# A minibinder against an Atg8-type autophagy-related protein: changes at the interface

## The covered surface

The target is an autophagy-related protein of the Atg8 family from flowering plants (Pentapetalae). The 63-residue binder covers one continuous face of it, where an exposed strand edge, a greasy groove and a scatter of lysines and arginines lie side by side.

Target sequence: MGKATAKRFKEEFTLEQRVQESRDMIAKHPDRVPVVAERYKKSDLPDLDKKKFLVPRDMPVGQFIRTLSGRLGVDPGKAMFVFVGNTLPQISSTIESVYNSYKEEDGFLYMCYGTENTFGSL

Starting binder sequence: MKKKKKYYPGGIIIIDQKTGKELFEEPTEYYTEEEFERLFPEMAKRYRRFRRRYLRRRRRRRR

This is the structural model for those sequences.
């Protein structure tokens, strides 16, 4: 897949818009945290057509990865990974713990998804 | 007068970026940490192995 990358969430919206939106999302659904999931630039996976999620606080990262895999149509035998900043969260971490550690100033947790090929090796 | 249940315990909500419409992943049976490990051990193992390799590579340049 060599198609052009969709615009990043941060490129589409100003900081002020993003701050307001994350606040509204949390206020409406306090048992969840706001997450933006986007394709890693070098991955050949497709872009998500909907990339904003409200994820239950106690959901493990692994469960969220399964949700993303399902929405992307990734084969079950293909391993998918998510990055937060320049690290990978533990698969057993709750989304809330990752959110509290890595949320950005706009109140969103940003995740980049990819496969093993993300690092250019098989 | 039907409102969506405010209290929907299992689901991820997906937000349409243009309309703001909320899509619920219903009925979502999501798993606790222990249940996830028990039900999907191969996924968990593969992810941990990859993560360990990645973090080892990263640490060599950061420390």
């Amino acid at each position: 897949m060599g198609k052009a990358t969709a615009k990043r969430f941060k490129e589409e919206f100003t900081l002020e818009q993003r701050v307001q939106e994350s606040r509204d999302m949390i206020a409406k659904h306090p048992d969840r945290v706001p997450v933006v999931a986007e394709r890693y630039k070098k991955s050949d996976l497709p872009d998500l057509d909907k990339k904003k999620f409200l994820v239950p606080r106690d959901m493990p990262v692994g469960q969220f990865i399964r949700t993303l895999s399902g929405r992307l149509g990734v084969d079950p035998g293909k391993a998918m990974f998510v990055f937060v900043g320049n690290t990978l969260p533990q698969i057993s971490s709750t989304i809330e713990s990752v959110y509290n550690s890595y949320k950005e100033e706009d109140g969103f947790l940003y995740m980049c998804y990819g496969t093993e090929n993300t690092f250019g090796s098989l | 007068m039907k409102k969506k249940k405010k209290y929907y315990p299992g689901g991820i909500i997906i937000i349409d970026q243009k309309t703001g419409k909320e899509l619920f992943e219903e009925p979502t049976e999501y798993y606790t940490e222990e249940e996830f490990e028990r039900l999907f051990p191969e996924m968990a193992k593969r992810y941990r192995r990859f993560r360990r390799r990645y973090l080892r590579r990263r640490r060599r340049r950061r420390r």

The strand edge is the target's K52 to P56. Binder residues I12 to I15 lie along it as a strand, with I13 and I15 pairing backbone to backbone with L54 and K52. Around this edge the target is basic, with K28, R32, K50, K51 and R71. Farther along, the target's I65, F81, F83, L88, I91 and F119 form a hydrophobic surface that meets the binder's second helix, chiefly through Y47, F50 and Y54. The loop around the target's D58 and M59 lies near the binder's Y30.

All structures and effects described here were computed from modelled interfaces; none was measured by experiment. Each variant is compared with the running best, which at first is the starting design.

## The variants

### I15T, R51K and R58Y

The first variant changes one strand residue and two on helix 2. In the starting design, I15 pairs with the backbone of K52 and lies against its side chain. The R51 side chain hydrogen-bonds to the backbone of L88 and rests on L88 and Q90, while R58 packs against N86.

Taken on its own, this variant may well bind the target less tightly than the running best, so the starting design is kept. The modelled complex is too uncertain for new contacts to be read. Threonine's smaller, more polar side chain may suit the strand edge less well than isoleucine, but the three changes cannot be separated.

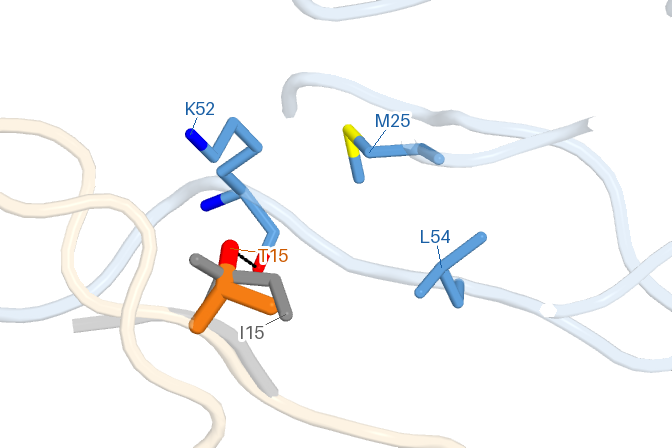
Close-up of I15T, with the old side chain in gray, the new one in orange and the target's M25, K52 and L54 in blue. Throughout, dashed lines are the polar contacts of just the one model drawn; only those that persist from model to model count as bonds in the text.

### Y31Q, E33Q, F36L and E37L

These four changes fall in the loop before helix 1 and in the helix itself. Y31 packs on the target's Q63 and E33 on S92. F36 covers G62, Q63, R66 and I91, while E37 only grazes I91 and S92.

Together, the four changes are predicted to be close to binding-neutral, and the running best stays as it was. L36 keeps G62 and Q63 but gives up R66 and I91, Q31 is left with a marginal contact to P60, and L37 still only skims I91. Q33 stays on S92 and adds a side-chain hydrogenbond to its backbone, which may offset part of the lost aromatic surface.

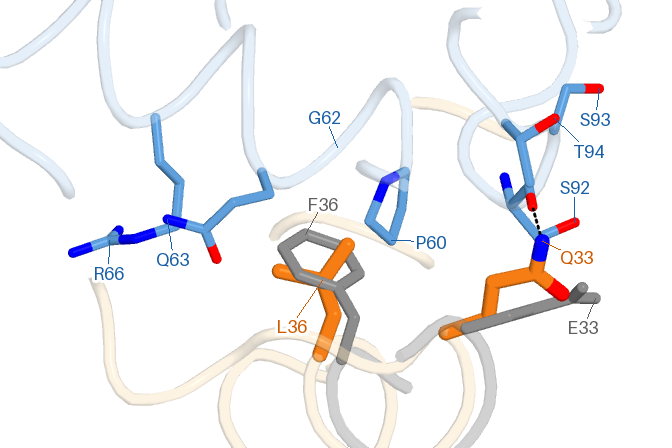
Close-up of F36L and E33Q beside the target's G62, Q63, R66 and S92.

### I12V, Q17D and Y30K

I12 sits on the binder's strand against F53, M59, F64 and T67 of the target. In the following loop, Q17 hydrogen-bonds to E12 and packs on F13 and K51. Y30, in a later loop, rests on D58, M59 and Q63.

With I12V, Q17D and Y30K introduced, the predicted affinity of the binder for the target rises, and all three changes are carried forward. V12 keeps its hydrophobic neighbors and reaches V55. D17 loses the contacts with E12 and F13 and lies loosely near K51 and K52. K30 forms a salt bridge with D58, and Y8 gains contact with M59, though E25 loses its salt bridge with R71. The likeliest contribution is the opposite charge now facing D58, but no change was tested alone.

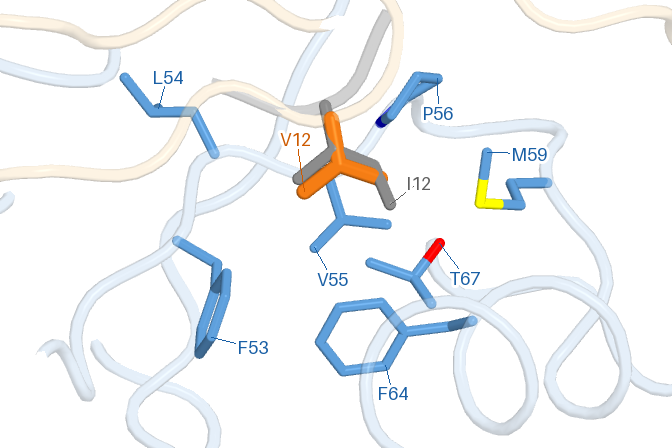
Close-up of I12V among the target's F53, V55, M59, F64 and T67.

### P9E, G11Q and F50I

P9 and G11, in the loop before the strand, each hydrogen-bond through their backbone to the target's R32. F50, on helix 2, packs on F81, L88, E116 and F119.

Given these three changes, the model would expect binding that is greatly diminished, and none is kept. E9 has no lasting contact, whereas Q11 retains its backbone bond to R32. I50 still touches E116 and F119 but no longer F81 or L88. Isoleucine is smaller than phenylalanine and lacks its ring, so it probably covers less of this greasy surface. A regained salt bridge between E25 and R71 does not make up the difference.

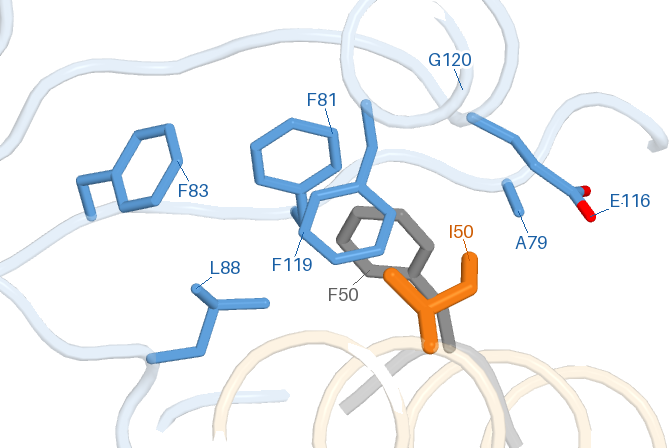
Close-up of F50I near the target's F81, L88, E116 and F119.

### Y8K, E29P and R46K

Y8 precedes the strand; it packs on P56, D58 and M59, and its side chain hydrogen-bonds to the backbone of D58 and M59. E29 offers a backbone hydrogen bond to Q63. On helix 2, R46 bonds through its side chain to the backbone of G77 and packs on A79.

In the presence of these changes, predicted binding to the target appears diminished, so the running best is retained. K8 loses its hold on the target, and K46 makes only marginal contacts. P29 preserves the bond to Q63, and D17 picks up hydrogen bonds with K51 and K52. Lysine has no aromatic ring to lay against P56 and M59, a plausible part of the loss.

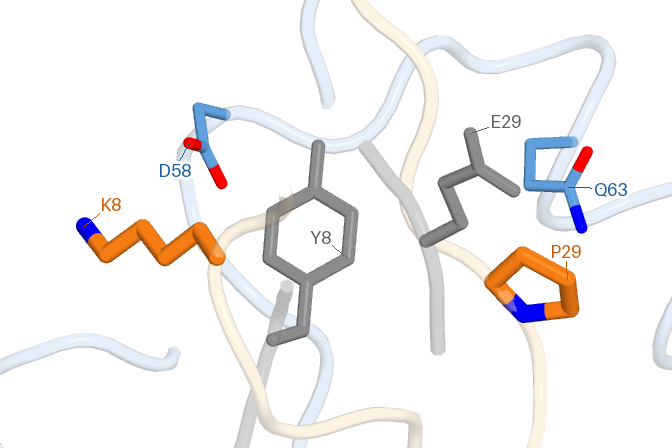
Close-up of Y8K and E29P, with the old binder laid onto the new pose and the target's D58 and Q63 shown.

### V12E, L23V, Y47L and R53E

V12 sits among F53, V55, M59, F64 and T67, and L23, on the second strand, packs on K50. On helix 2, Y47 covers I65, F81, L88 and I91 and hydrogen-bonds through its side chain to the backbone of P89, while R53 forms a salt bridge with E116.

On its own terms, this variant may well bind the target far less tightly than the running best, which remains unchanged. Its placement on the target is not predicted with confidence, so no replacement contacts can be described. The charges offer a likely reason: E12 would set a carboxylate among hydrophobic residues, and E53 would face the like charge of E116.

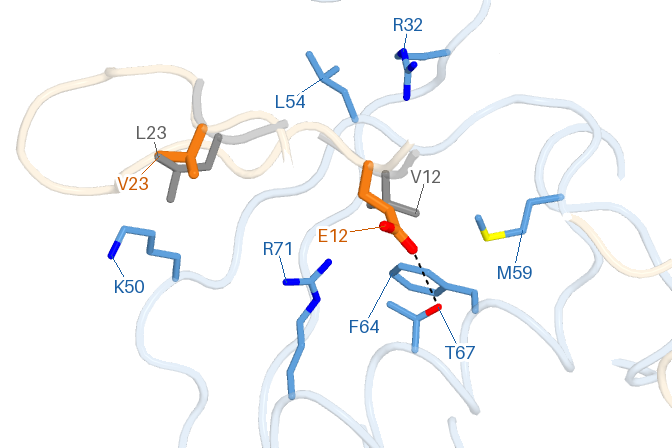
Close-up of V12E and L23V near the target's K50, M59, F64 and T67.

### Y8K, F40Y and M43Y

Y8 again lies on P56, D58 and M59, with side-chain hydrogen bonds to the backbone of the last two. F40, in the loop between the helices, packs on R66. M43, at the start of helix 2, touches G62, I65, R66 and I91.

The combination is predicted to be a loss for binding and is not adopted. K8 once more finds no stable partner. Y40 keeps R66 and adds a hydrogen bond to it. Y43 trades most of the methionine's contacts for A79 and a side-chain hydrogen bond to the backbone of M80, keeping only I91. The missing ring at position 8 may again matter, although Y43 is an equally open explanation.

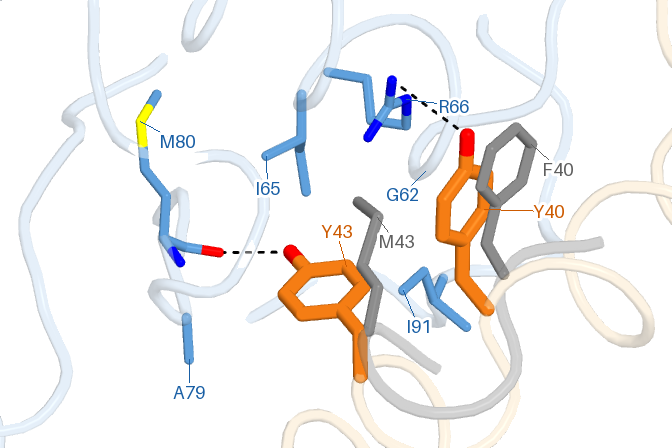
Close-up of M43Y and F40Y with the target's G62, I65, R66, M80 and I91.

### R46A, Y47K and R51K

Three neighbors on helix 2 change here. R46 reaches the backbone of G77 and packs on A79. Y47 lies on I65, F81, L88 and I91 and bonds to the backbone of P89. R51 bonds to the backbone of L88 and covers L88 and Q90.

With R46A, Y47K and R51K introduced, the predicted affinity of the binder for the target falls steeply, and the running best stands. The model does not settle on a reliable arrangement, so the new contacts remain unknown. K47 would bring a positive charge to a largely hydrophobic patch, which probably disfavors the complex.

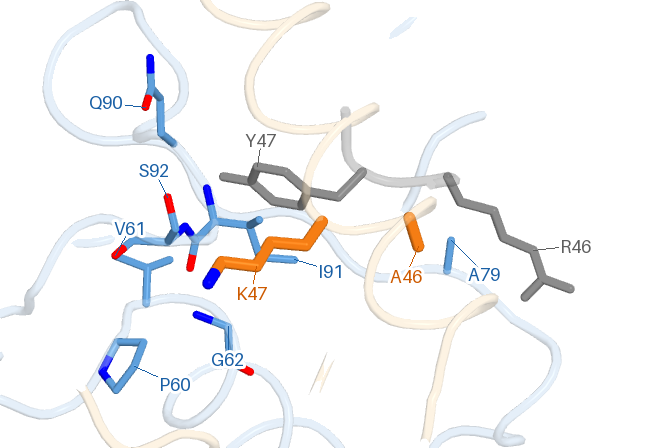
Close-up of Y47K and R46A, with the variant laid onto the earlier design's pose beside the target's G62, A79 and I91.

### I15L, E26I, R46K and L55Y

I15 pairs with and packs on K52. E26, on the second strand, has no lasting contact. R46 holds the backbone of G77 and rests on A79, and L55, on helix 2, only brushes T87.

Given these four changes, the model would expect binding that is improved, and all are carried forward. L15 keeps the backbone pairing and now packs on M25, K52, F53 and L54. I26 lies on T67 and R71, and Y55 hydrogen-bonds through its side chain to the backbone of L88. K46 keeps A79 but loses G77. D16 gains a salt bridge with K50, while Y8 loses its hydrogen bonds to D58 and M59. The added hydrophobic contact at 15 and 26 is a reasonable, though unisolated, explanation.

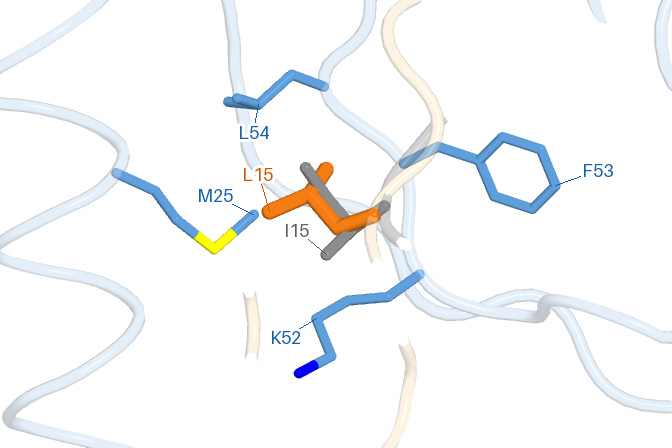
Close-up of I15L against the target's M25, K52, F53 and L54.

### Y8W, K21E and Y55F

In the new running best, Y8 packs on P56, D58 and M59, K21 has no steady contact, and Y55 bonds to the backbone of L88.

In the presence of these changes, predicted binding to the target appears diminished, and the previous design is kept. W8 retains every contact of the tyrosine and adds P60, and E21 remains free of the target. F55, lacking the hydroxyl, loses its hydrogen bond and merely skims T87 and L88; this may account for some of the decline.

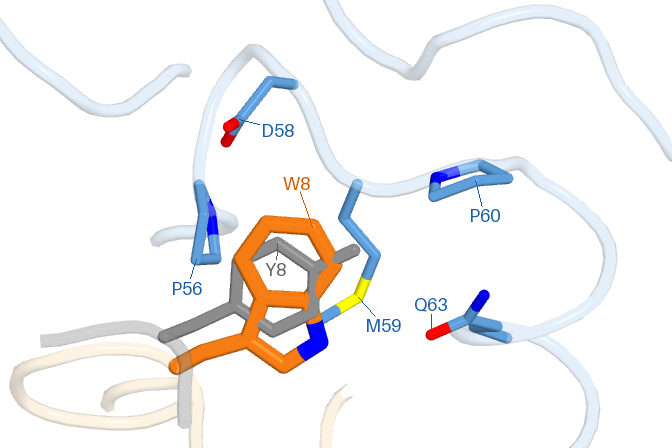
Close-up of Y8W near the target's P56, D58, M59 and P60.

### L15F, F24L and F40D

L15 packs on M25, K52, F53 and L54 and pairs with K52. F24, on the second strand, lies on R71, and F40 lies on R66.

Considered by itself, this variant may well bind the target much less tightly than the running best, so nothing is carried over. F15 reproduces the leucine's contacts, but L24 and D40 retain only faint ones with R71 and R66. V12 and I26 also lose T67. Losing two aromatic rings from arginine side chains may contribute, yet these contacts do not fully explain so large a drop.

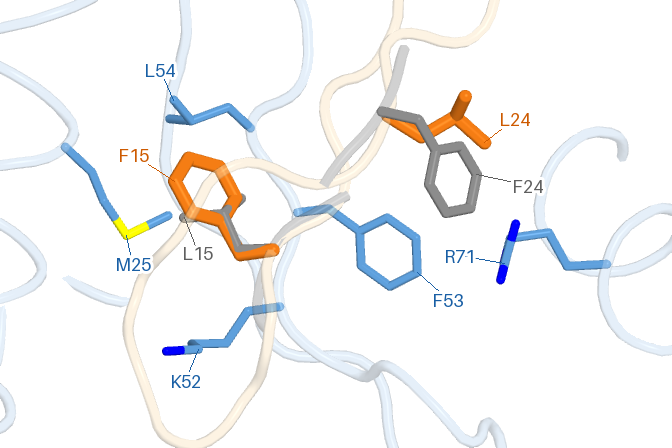
Close-up of L15F and F24L with the target's M25, K52, F53, L54 and R71.

### Y8L, G11E, Y47W and R51H

Y8 covers P56, D58 and M59, and G11 gives its backbone hydrogen bond to R32. Y47 sits on I65, F81, L88 and I91 with a bond to the backbone of P89, and R51 holds the backbone of L88 while resting on L88 and Q90.

Together, these changes are predicted to be a severe loss for binding, and the running best is unchanged. No dependable pose emerges, so the contacts cannot say which change matters most. The bulkier W47 may fit poorly where tyrosine sat, but that is only one possibility.

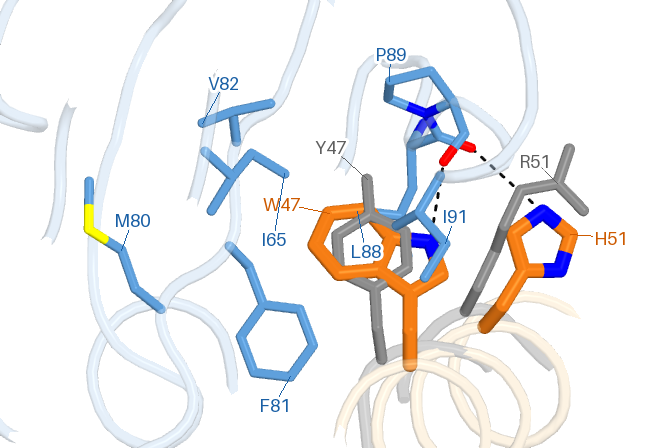
Close-up of Y47W and R51H around the target's I65, F81, L88, P89 and I91.

### Y8F, Y31D and F50E

Y8 packs on P56, D58 and M59, Y31 on Q63, and F50 on F81, F83, L88, E116 and F119.

With Y8F, Y31D and F50E introduced, the predicted affinity of the binder for the target falls sharply; all three are set aside. F8 loses M59, and D31 has only weak contact with P60 and Q63. E50 keeps F81 and F119 but lies close to E116, and R53 loses its salt bridge with that same residue. Repulsion between the two glutamates is a likely cause.

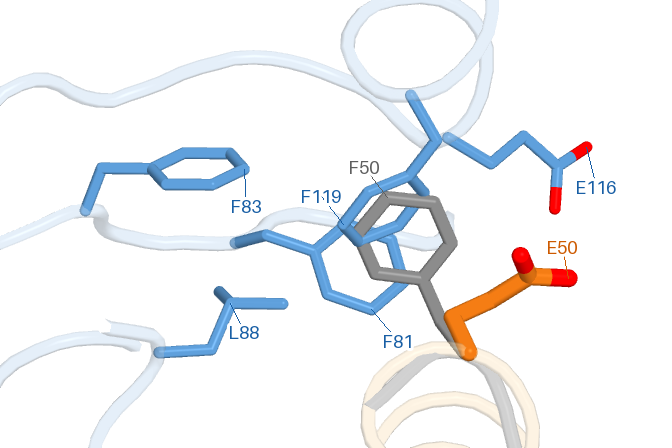
Close-up of F50E near the target's F81, F83, L88, E116 and F119.

### K46L, R51E and R58Y

All three positions are on helix 2. K46 packs on A79, R51 bonds to the backbone of L88 and covers L88 and Q90, and R58 bonds through its side chain to the backbone of N86.

Given these changes, the model would expect binding that is strongly diminished, and the running best is kept. L46 still rests on A79 and E51 on L88 and Q90, but the hydrogen bond at 51 is gone, and Y58 scarcely meets N86. Losing two side-chain bonds to the target's backbone probably costs more than the new salt bridge between R49 and E116 returns.

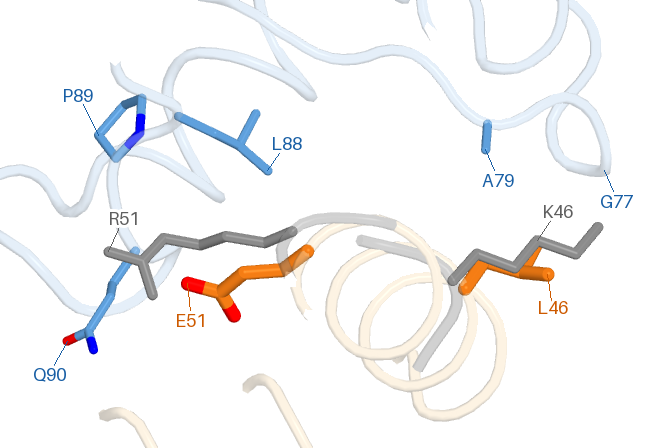
Close-up of R51E and K46L beside the target's A79, L88 and Q90.

### P9Y, I13S and R51M

P9 hydrogen-bonds through its backbone to R32. I13 packs on H29, R32 and L54 and pairs with the backbone of L54. R51 makes its usual bond to the backbone of L88 and covers L88 and Q90.

In the presence of these changes, binding to the target is again predicted to be weaker, and none is retained. Y9 keeps the bond to R32. S13 keeps the pairing and L54, and hydrogen-bonds to R32, but leaves H29. M51 preserves the packing without the hydrogen bond, and E22 loses its contacts with K28 and H29. The smaller serine probably covers the strand edge less well.

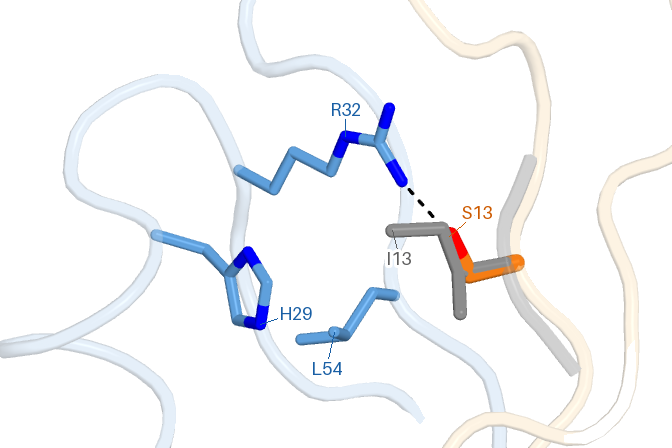
Close-up of I13S near the target's H29, R32 and L54.

### G20N, T28V and R38E

G20, in the loop between the strands, only grazes E21 and K52 of the target. T28 packs on M59 and Q63, and R38, on helix 1, has no steady contact.

Compared directly, this variant may well bind the target more tightly than the running best, and its three changes are carried forward. The N20 side chain hydrogen-bonds to K52 and to the backbone of E21, and packs on E21 and M25. V28 keeps M59 but not Q63, while E38 remains without contact. D17 and K18 now pack on F13. Asparagine supplies a polar side chain where glycine had none, the clearest candidate for the gain.

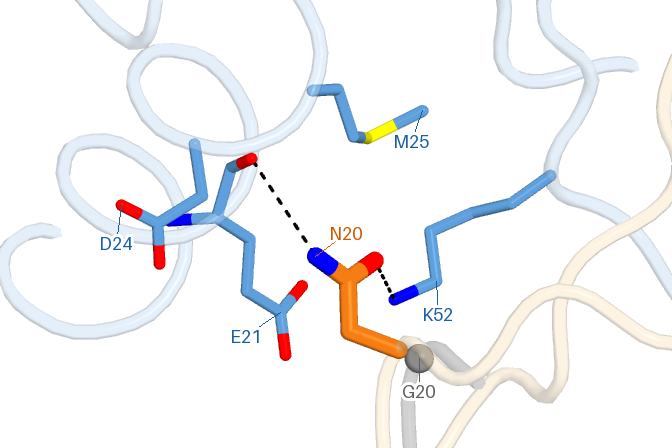
Close-up of G20N with the target's E21, M25 and K52.

## The best design

The design carrying G20N, T28V and R38E is the overall best, with a predicted improvement over the start that is large. It also holds I12V, I15L, Q17D, E26I, Y30K, R46K and L55Y.

Final binder sequence: MKKKKKYYPGGVIILDDKTNKELFEIPVEKYTEEEFEELFPEMAKKYRRFRRRYYRRRRRRRR

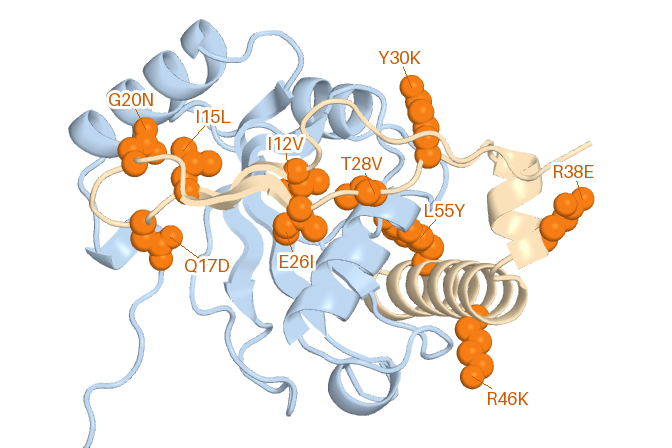
The whole final complex, with the target in pale blue, the binder in pale orange and the side chains that differ from the start as orange spheres.

## What this target wants from a binder

The predictions favor a strand of medium-sized aliphatic residues along the target's K52 to P56. Valine at 12 and leucine at 15 belong to improved designs, while glutamate at 12, serine at 13, and threonine or phenylalanine at 15 appear only in weaker ones.

Beside that strand, the basic patch favors acids: D16 and D17 near K50 to K52, and E22 at K28. The reverse holds at D58, where K30 fits, and at E116, where R53 fits. N20 adds polar contacts with E21 and K52.

On helix 2, the hydrophobic surface favors large aromatic residues at 47 and 50, and every replacement tried there accompanies a large predicted loss. R51 appears best left as arginine, since lysine, histidine, glutamate and methionine all occur in weaker variants. A hydroxyl at 55 also seems useful. Y8 is a similar case, as none of its replacements accompanies a gain, even tryptophan, which keeps its contacts.

Other positions look more forgiving. F36L belongs to a nearly neutral set, and R46K occurs in both a weaker and a stronger variant. What to avoid is chiefly a charge placed in the greasy groove or an acid set against E116. Because changes were always made in groups, these remain preferences to test singly, not established rules.